# A two-helix minibinder for a bacterial polyprenyl synthetase

The starting design is a 63-residue minibinder whose two helices lie across a mostly helical face of its target, a bacterial polyprenyl synthetase family protein. All structures and outcomes here are computed rather than measured, with each verdict drawn from a predicted interface.

Target sequence: MTEISSHLIYGGGKRIRPMVTLLAFKAFGGKKVEDIVDIATAIELIHTATLLHDDIIDGAEFRRGKESAYKKFGLKATLVTGDFLFIKAFEFAGKFDDTVVQWTADACTRLTEGEMLQGFFNRNTDVTFEDYLEIVRRKTASLFQTGARVGAYLAGANPSVVKKMDQYGLNLGIAFQMIDDVLDIVGHKELLGKPIGMDLRDGNPSLPIILALNARQKAVTEAFECSQPTNAEIREAIEAISQGTAIQQAKTFSKSYAGRAFTLIRKLPPSLGRNGLKTLVQLIVERDF

Starting design: MLTEEEKEKLREFDRIFDRFLDRLAEDAKEDGLDESEIEEIREVYKAFNREIEEIVEELRRRQ

Here is the predicted structure of the unmutated complex.
């Protein structure tokens, strides 16, 4: 019995965004831990809502190895459930001051901008690394940024520290997405919870794909720009990406952005929160799911 | 009500989170930090998961 609400269980991902908020809060001496539950919940609800709406916008047939909610339940149920989750998120965020509410709303704006920008570059072989970064900053890193800055803000950190934590979340989120992109090509279906090669099939400009396009790998170019690539074309493109340098280059980029995130917290005095933020940086680049 | 599959997925998240906390505890010992805050973090994570479960049940009542 799979209901659309199951996306809060399966589609919410790895719970990493709530953890960033909690750890940032603790890193700066935060004491009212019950406040973190509410804003962490708001962040996860926004994330889940965007997954539901993204499936509509992208015309996705699969998510986490199952039919997408859009495919299974139709447009109306998926749209309204996403709307419900956005509204519910602001019930939680609305318990806080205007700054937290505004930052939460700004994150939602950036998420929608990122989705539109990704659509503009769909199957576009002229996509650049800078285009990819702009998509990822908005579509993925925005919630990491918001979680980190809100956590620090609620702990009473000064504005310059809040700004550093915003940048920590930005760089962590970029590194996180780069590994997701790698796993779409070389990951195991069972660990991932979805088929591999979905970015090629959907025409999404992921980092390994862009790197392979720049290397002028014909099998990758043909699969990426094809509106309905066959399974054989997808497999050939995956093999070409895996045999080249694109996967190792993507991992190197992820490690670089993770390093930038660590640099922003490196000089903080040792604390459980600071050590947790460091551990998240390490786990992002090490993960295989 | 959550299905058995959904409960198992939540238990999987719990195990992943516990491994993260174990790594923090080891690092805390090496740095001479007070480990008592690890239990506070665990309780916050549990409270977060309860909130998610309540929202799932609310959404199912409305459908």
């Amino acid at each position: 019995m799979t209901e659309i609400s199951s996306h809060l269980i399966y589609g919410g991902g790895k719970r990493i965004r709530p953890m960033v908020t909690l750890l940032a809060f603790k890193a700066f001496g935060g004491k009212k831990v019950e406040d973190i539950v509410d804003i962490a919940t708001a962040i996860e609800l926004i994330h889940t809502a965007t997954l539901l709406h993204d499936d509509i916008i992208d015309g996705a047939e699969f998510r986490r190895g199952k039919e997408s909610a859009y495919k299974k339940f139709g447009l109306k149920a998926t749209l309204v459930t996403g709307d419900f989750l956005f509204i519910k998120a602001f019930e939680f965020a609305g318990k806080f001051d205007d700054t937290v509410v505004q930052w939460t709303a700004d994150a939602c704006t950036r998420l929608t901008e990122g989705e539109m920008l990704q659509g503009f570059f769909n199957r576009n072989t002229d996509v650049t690394f800078e285009d990819y970064l702009e998509i990822v900053r908005r579509k993925t890193a925005s919630l990491f940024q918001t979680g980190a800055r809100v956590g620090a803000y609620l702990a009473g950190a000064n504005p310059s520290v809040v700004k550093k934590m915003d940048q920590y979340g930005l760089n962590l989120g970029i590194a996180f997405q780069m590994i997701d992109d790698v796993l779409d090509i070389v990951g195991h279906k069972e660990l991932l919870g979805k088929p591999i090669g979905m970015d090629l099939r959907d025409g999404n400009p992921s980092l390994p794909i862009i790197l392979a396009l720049n290397a002028r790998q014909k099998a990758v170019t043909e699969a990426f720009e094809c509106s309905q690539p066959t399974n054989a074309e997808i497999r050939e493109a995956i093999e070409a990406i895996s045999q080249g340098t694109a996967i190792q280059q993507a991992k190197t980029f992820s490690k670089s952005y993770a390093g930038r995130a660590f640099t922003l917290i490196r000089k903080l005095p040792p604390s459980l929160g600071r050590n947790g933020l460091k551990t998240l940086v390490q786990l992002i680049v090490e993960r295989d799911f | 009500m959550l299905t058995e599959e959904e409960k198992e997925k939540l238990r999987e998240f719990d195990r992943i989170f516990d491994r993260f906390l174990d790594r923090l505890a080891e690092d805390a010992k090496e740095d001479g930090l007070d480990e008592s805050e690890i239990e506070e973090i665990r309780e916050v994570y549990k409270a977060f998961n309860r909130e998610i479960e309540e929202i799932v049940e609310e959404l199912r009542r409305r459908q």

The binder's first helix runs from target I9 and Y10, past M19, to the target's C-terminal helix. Its second helix returns along target L22, V33 and T41 toward the target's N-terminal helix. Each candidate is made from, and compared with, the parent sequence, meaning the best design so far.

## Along the target's N-terminal helix

What does E37L/V56F do at opposite ends of the binder's second helix?

Result: The candidate ranks lower than the starting design and is dropped. Binder E37 trades a salt bridge with target K26 for a leucine contact with L272. Binder V56 rests against target L8 and I9, whereas phenylalanine meets S5, I9 and L85. Binder I52 and I55 also lose target L8, so the bulky ring may disturb its neighbors, though either change could be responsible.

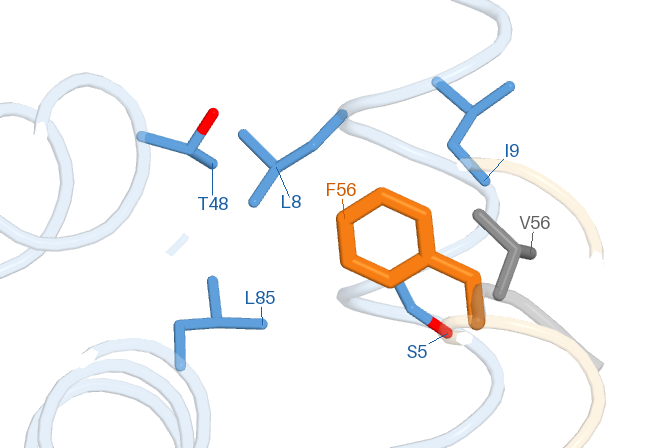
V56F beside target S5, L8, I9 and L85, with the old side chain gray, the new one orange and target residues blue. In every panel, a dashed line is a polar contact in that particular model; the discussion ignores those that don't recur across predictions.

How does L10A/F17I fare in the first helix?

Result: The pair is predicted to be deleterious, and the parent sequence stays. Binder L10 touches target I9, while alanine touches Y10 instead. Binder position 17 keeps target M19 with either side chain. Both changes shrink hydrophobic residues, and other contacts with target L8 and I9 disappear, suggesting a looser fit.

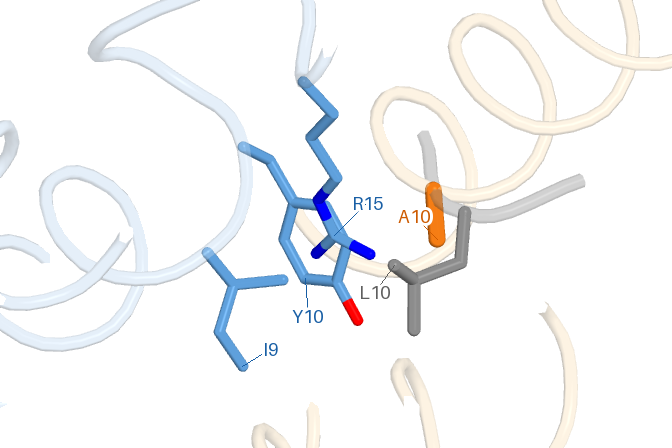
L10A with target I9, Y10 and R15.

## The middle of the binder's second helix

What happens with T3Y/E51L?

Result: It comes out behind in the prediction and is set aside. Binder E51 lies against target T41 and F92, near the like-charged D38. Leucine removes that charge, keeps T41 and F92, and adds V37. In the binder's opening loop, T3 only grazes target Y10, while tyrosine hydrogen-bonds to target T2. These apparent gains do not explain the outcome.

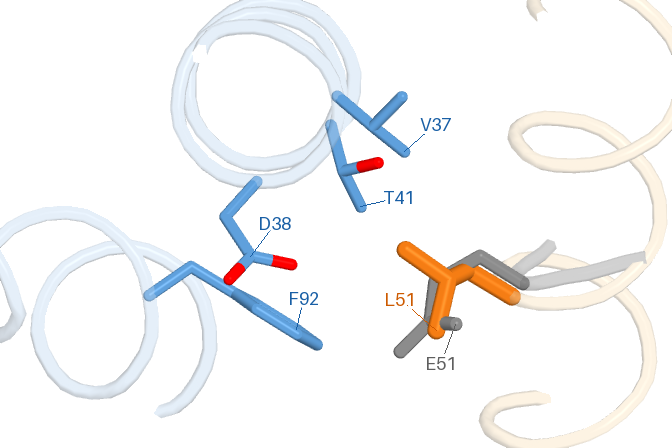
E51L with target V37, D38, T41 and F92.

How does I16K/V44I compare?

Result: This candidate ranks higher and becomes the parent sequence. Binder position 44 sits against target L22 and V33 before and after, and the larger isoleucine may fill that hydrophobic spot better. Binder position 16 has no consistent target contact either way, so lysine may suit it by favoring water. Neither change is tested alone, so neither can take the credit.

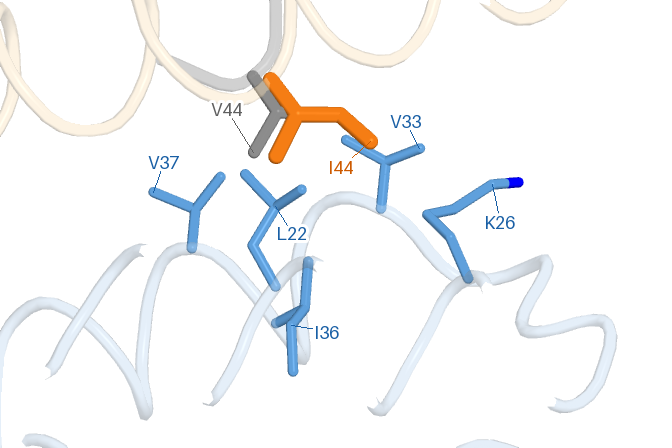
V44I with target L22, K26, V33, I36 and V37.

## The two ends of the interface

What is the effect of E6H/L10Y near the binder's N-terminus?

Result: The prediction puts it far behind, and neither change is kept. Binder E6 hydrogen-bonds to target S6, makes a backbone hydrogen bond with Y10 and touches I9. Histidine still meets S6 and Y10 but loses both bonds and I9. Binder position 10 again swaps target I9 for Y10. Losing the polar anchors while uncovering I9 plausibly explains the drop.

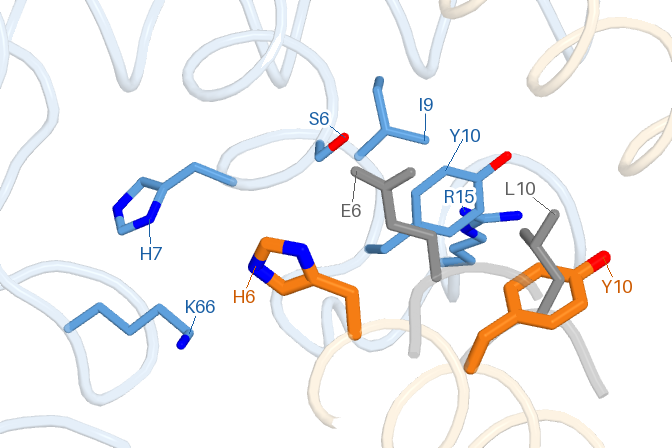
E6H/L10Y with target S6, H7, I9, Y10, R15 and K66.

What follows from D27S/L59I, one change in each helix?

Result: The pair is predicted to be beneficial and joins I16K/V44I in the parent sequence. Binder D27 only brushes target T279, whereas serine hydrogen-bonds with N275, including through the backbone. Nearby, binder D31 gains a salt bridge with target R274 and a contact with P270. Binder I59 keeps the leucine's contacts with target S5 and F84 and adds M1. The gain could come from either end.

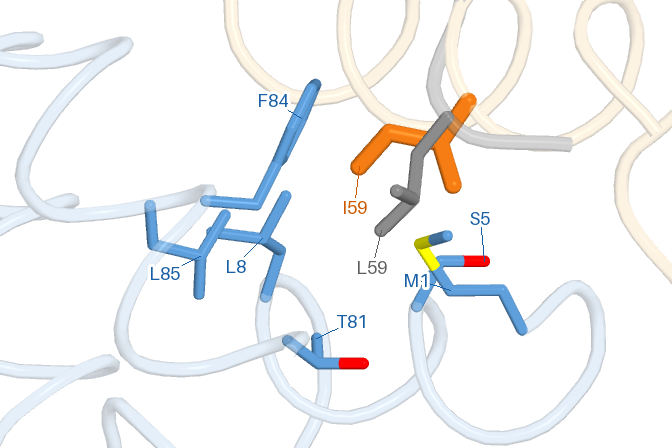
L59I with target M1, S5, L8, T81, F84 and L85.

Where does K9L/E53Q land?

Result: It ranks about level with the parent sequence, which is retained. Binder K9 lies along target I9 and Y10, while leucine keeps only Y10. Binder position 53 makes no lasting target contact as glutamate or glutamine. Neither original residue forms a salt bridge with the target, which may be why removing both charges matters little.

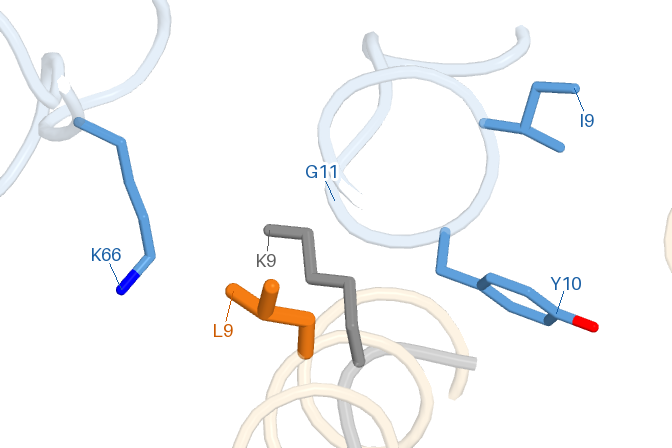
K9L with target I9, Y10, G11 and K66.

What does the prediction make of S27T/V56S?

Result: The candidate comes out behind and is discarded. Binder T27 still hydrogen-bonds to target N275 but lacks the backbone bond, and binder D31 loses target P270 and R274. Binder S56 gains hydrogen bonds to target S5 and keeps I9, but gives up the valine's contact with L8. New polar bonds may be a poor exchange for hydrophobic packing here, although the losses around position 27 could matter as much.

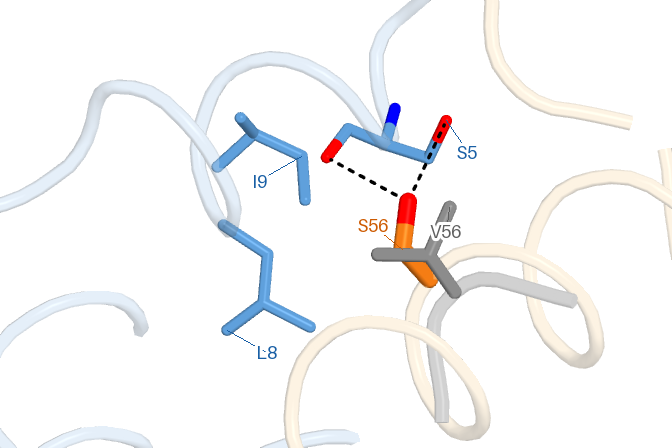
V56S with target S5, L8 and I9.

## The central face and its flanks

How does K9L/E51S turn out?

Result: It is predicted to be neutral, so the parent sequence stands. Binder L9 again keeps target Y10 without I9. Binder S51 loses the glutamate's contact with target F92 but adds a hydrogen bond to T41, perhaps an even trade. A short polar side chain appears to be tolerated there.

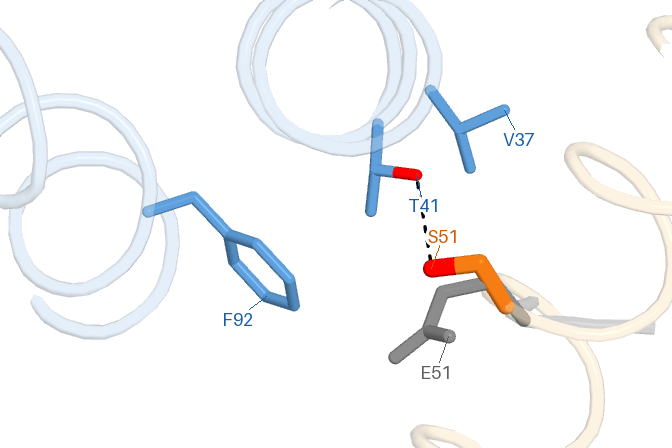
E51S with target V37, T41 and F92.

What about F20I/R60S?

Result: This pair ranks far lower and is not carried forward. Binder F20 spans target M19, L23, G276, T279, L280 and L283, a largely hydrophobic pocket between helices, of which isoleucine reaches only L283. Binder R60 hydrogen-bonds to target T2, S5 and S6, while the shorter serine holds only T2. Both losses of reach probably contribute.

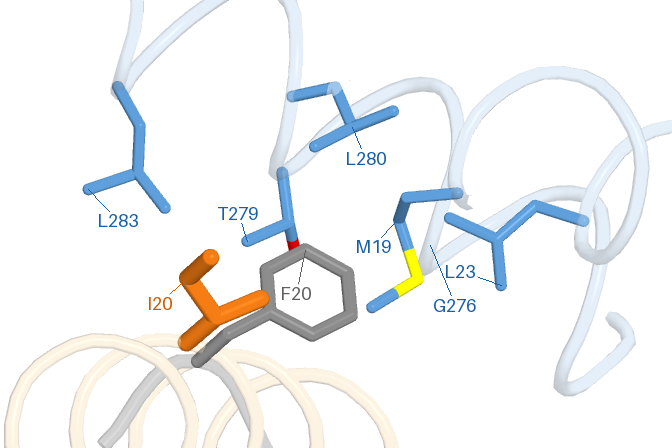
F20I with target M19, L23, G276, T279, L280 and L283.

How does the second helix respond to E40P/V56K?

Result: The changes are predicted to be strongly deleterious, and both are dropped. Proline removes binder E40's salt bridge with target K26 and, lacking a backbone amide hydrogen, may destabilize the helix. Binder K56 leaves the valine's site at target S5, L8 and I9 for Y10, as might be expected of a charge placed at a greasy patch. Binder E6 and K9 also lose target I9.

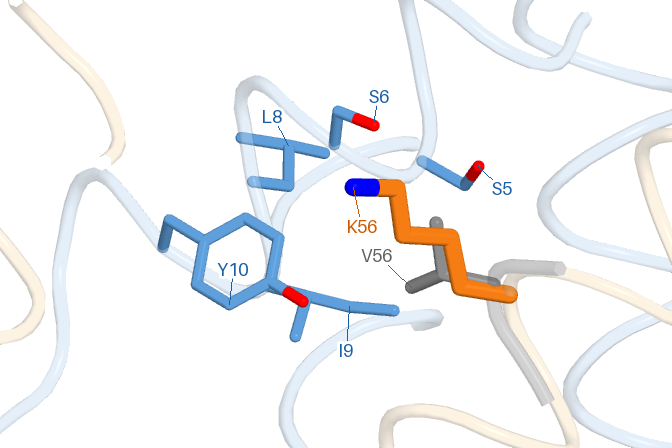
V56K with target S5, S6, L8, I9 and Y10.

## The binder's aromatic side chains

What comes of F13L/F48Y?

Result: The ranking is essentially unchanged, and the parent sequence remains. Binder Y48 preserves the phenylalanine's contacts with target R15, P18, A40, T41 and E44, suggesting that the site has room for a hydroxyl on the ring. Binder L13 keeps target R15 and loses G13, so a ring seems dispensable at that position.

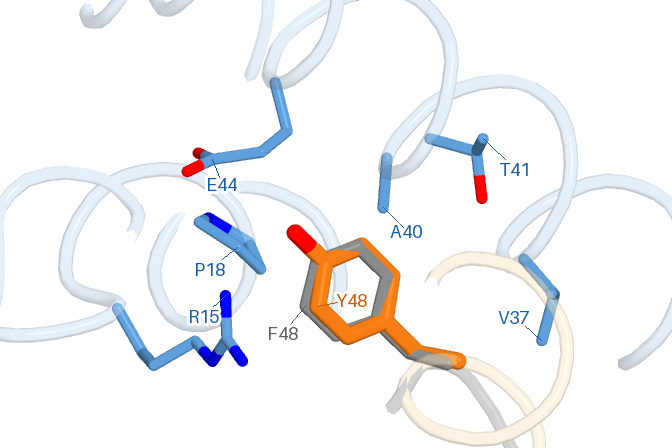
F48Y with target R15, P18, V37, A40, T41 and E44.

And what does D34V/F48E do?

Result: It falls far behind in the prediction and is set aside. Of the ring's contacts, binder E48 keeps only target P18, and it brings a negative charge close to target E44. In the binder's connecting loop, D34 merely skims target L272, and valine finds no regular partner. Lost packing and repulsion at position 48 are the likelier cause, though an effect on the loop cannot be excluded.

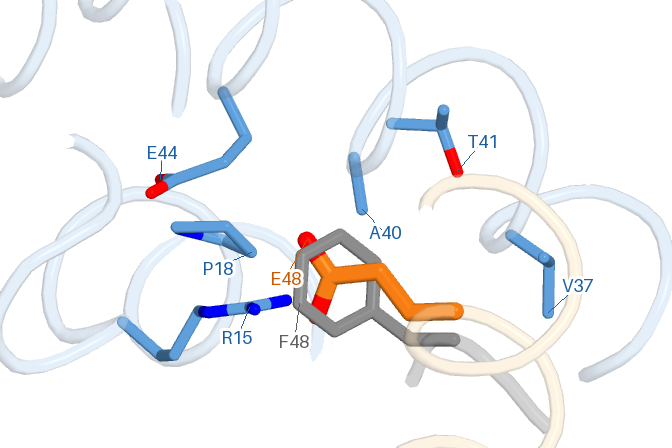
F48E with target R15, P18, V37, A40, T41 and E44.

Where does K16V/F20V place?

Result: It ranks lower, leaving the parent sequence in place. Binder V20, like isoleucine earlier, reaches only target L283 in the pocket, and binder D31 loses target P270 and R274. Binder position 16 stays marginal, passing from a faint contact with target F289 to one with M19. An underfilled pocket is the most plausible explanation.

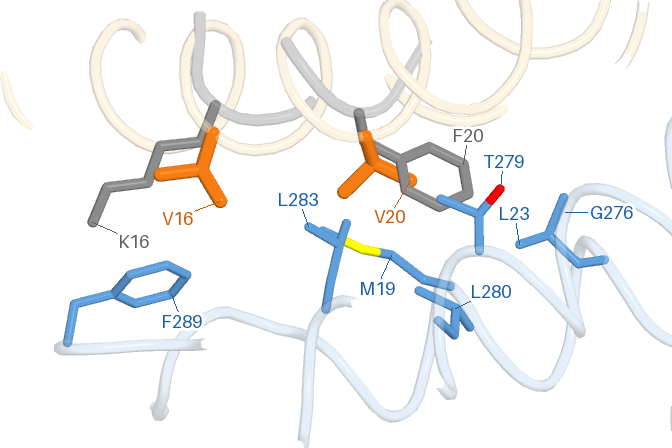
K16V/F20V with target M19, L23, G276, T279, L280, L283 and F289.

## The whole interface

The best design carries I16K/D27S/V44I/L59I. It ranks far higher than the starting design, and its interface is predicted with confidence.

Final design: MLTEEEKEKLREFDRKFDRFLDRLAESAKEDGLDESEIEEIREIYKAFNREIEEIVEEIRRRQ

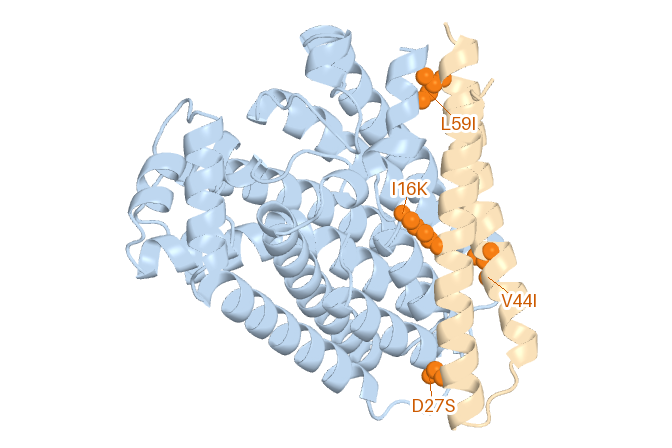
The final complex, with the target pale blue, the binder pale orange and the side chains of I16K/D27S/V44I/L59I as orange spheres.

Because changes come in pairs, preferences at single positions are inferences. The predictions favor two aromatic anchors on the binder: phenylalanine at 20, in the pocket between target M19 and L280, and phenylalanine or tyrosine at 48, beside target P18 and E44. They also favor aliphatic cover for target L8 and I9, supplied by binder L10, I52, I55 and V56. Binder I44 and I59 extend this hydrophobic face to target L22 and F84, respectively.

Around that core, the favored design places polar groups next to partners: binder E6 and R60 at target S6, binder S27 and D31 at target N275, with D31 also reaching R274, and binder E40 at target K26. Binder positions 9, 13, 51 and 53 appear more tolerant.

The predictions argue against smaller branched residues at binder position 20, an acid at 48, proline at 40, and replacing binder E6, L10 or V56 with side chains that give up their hold on target L8 or I9.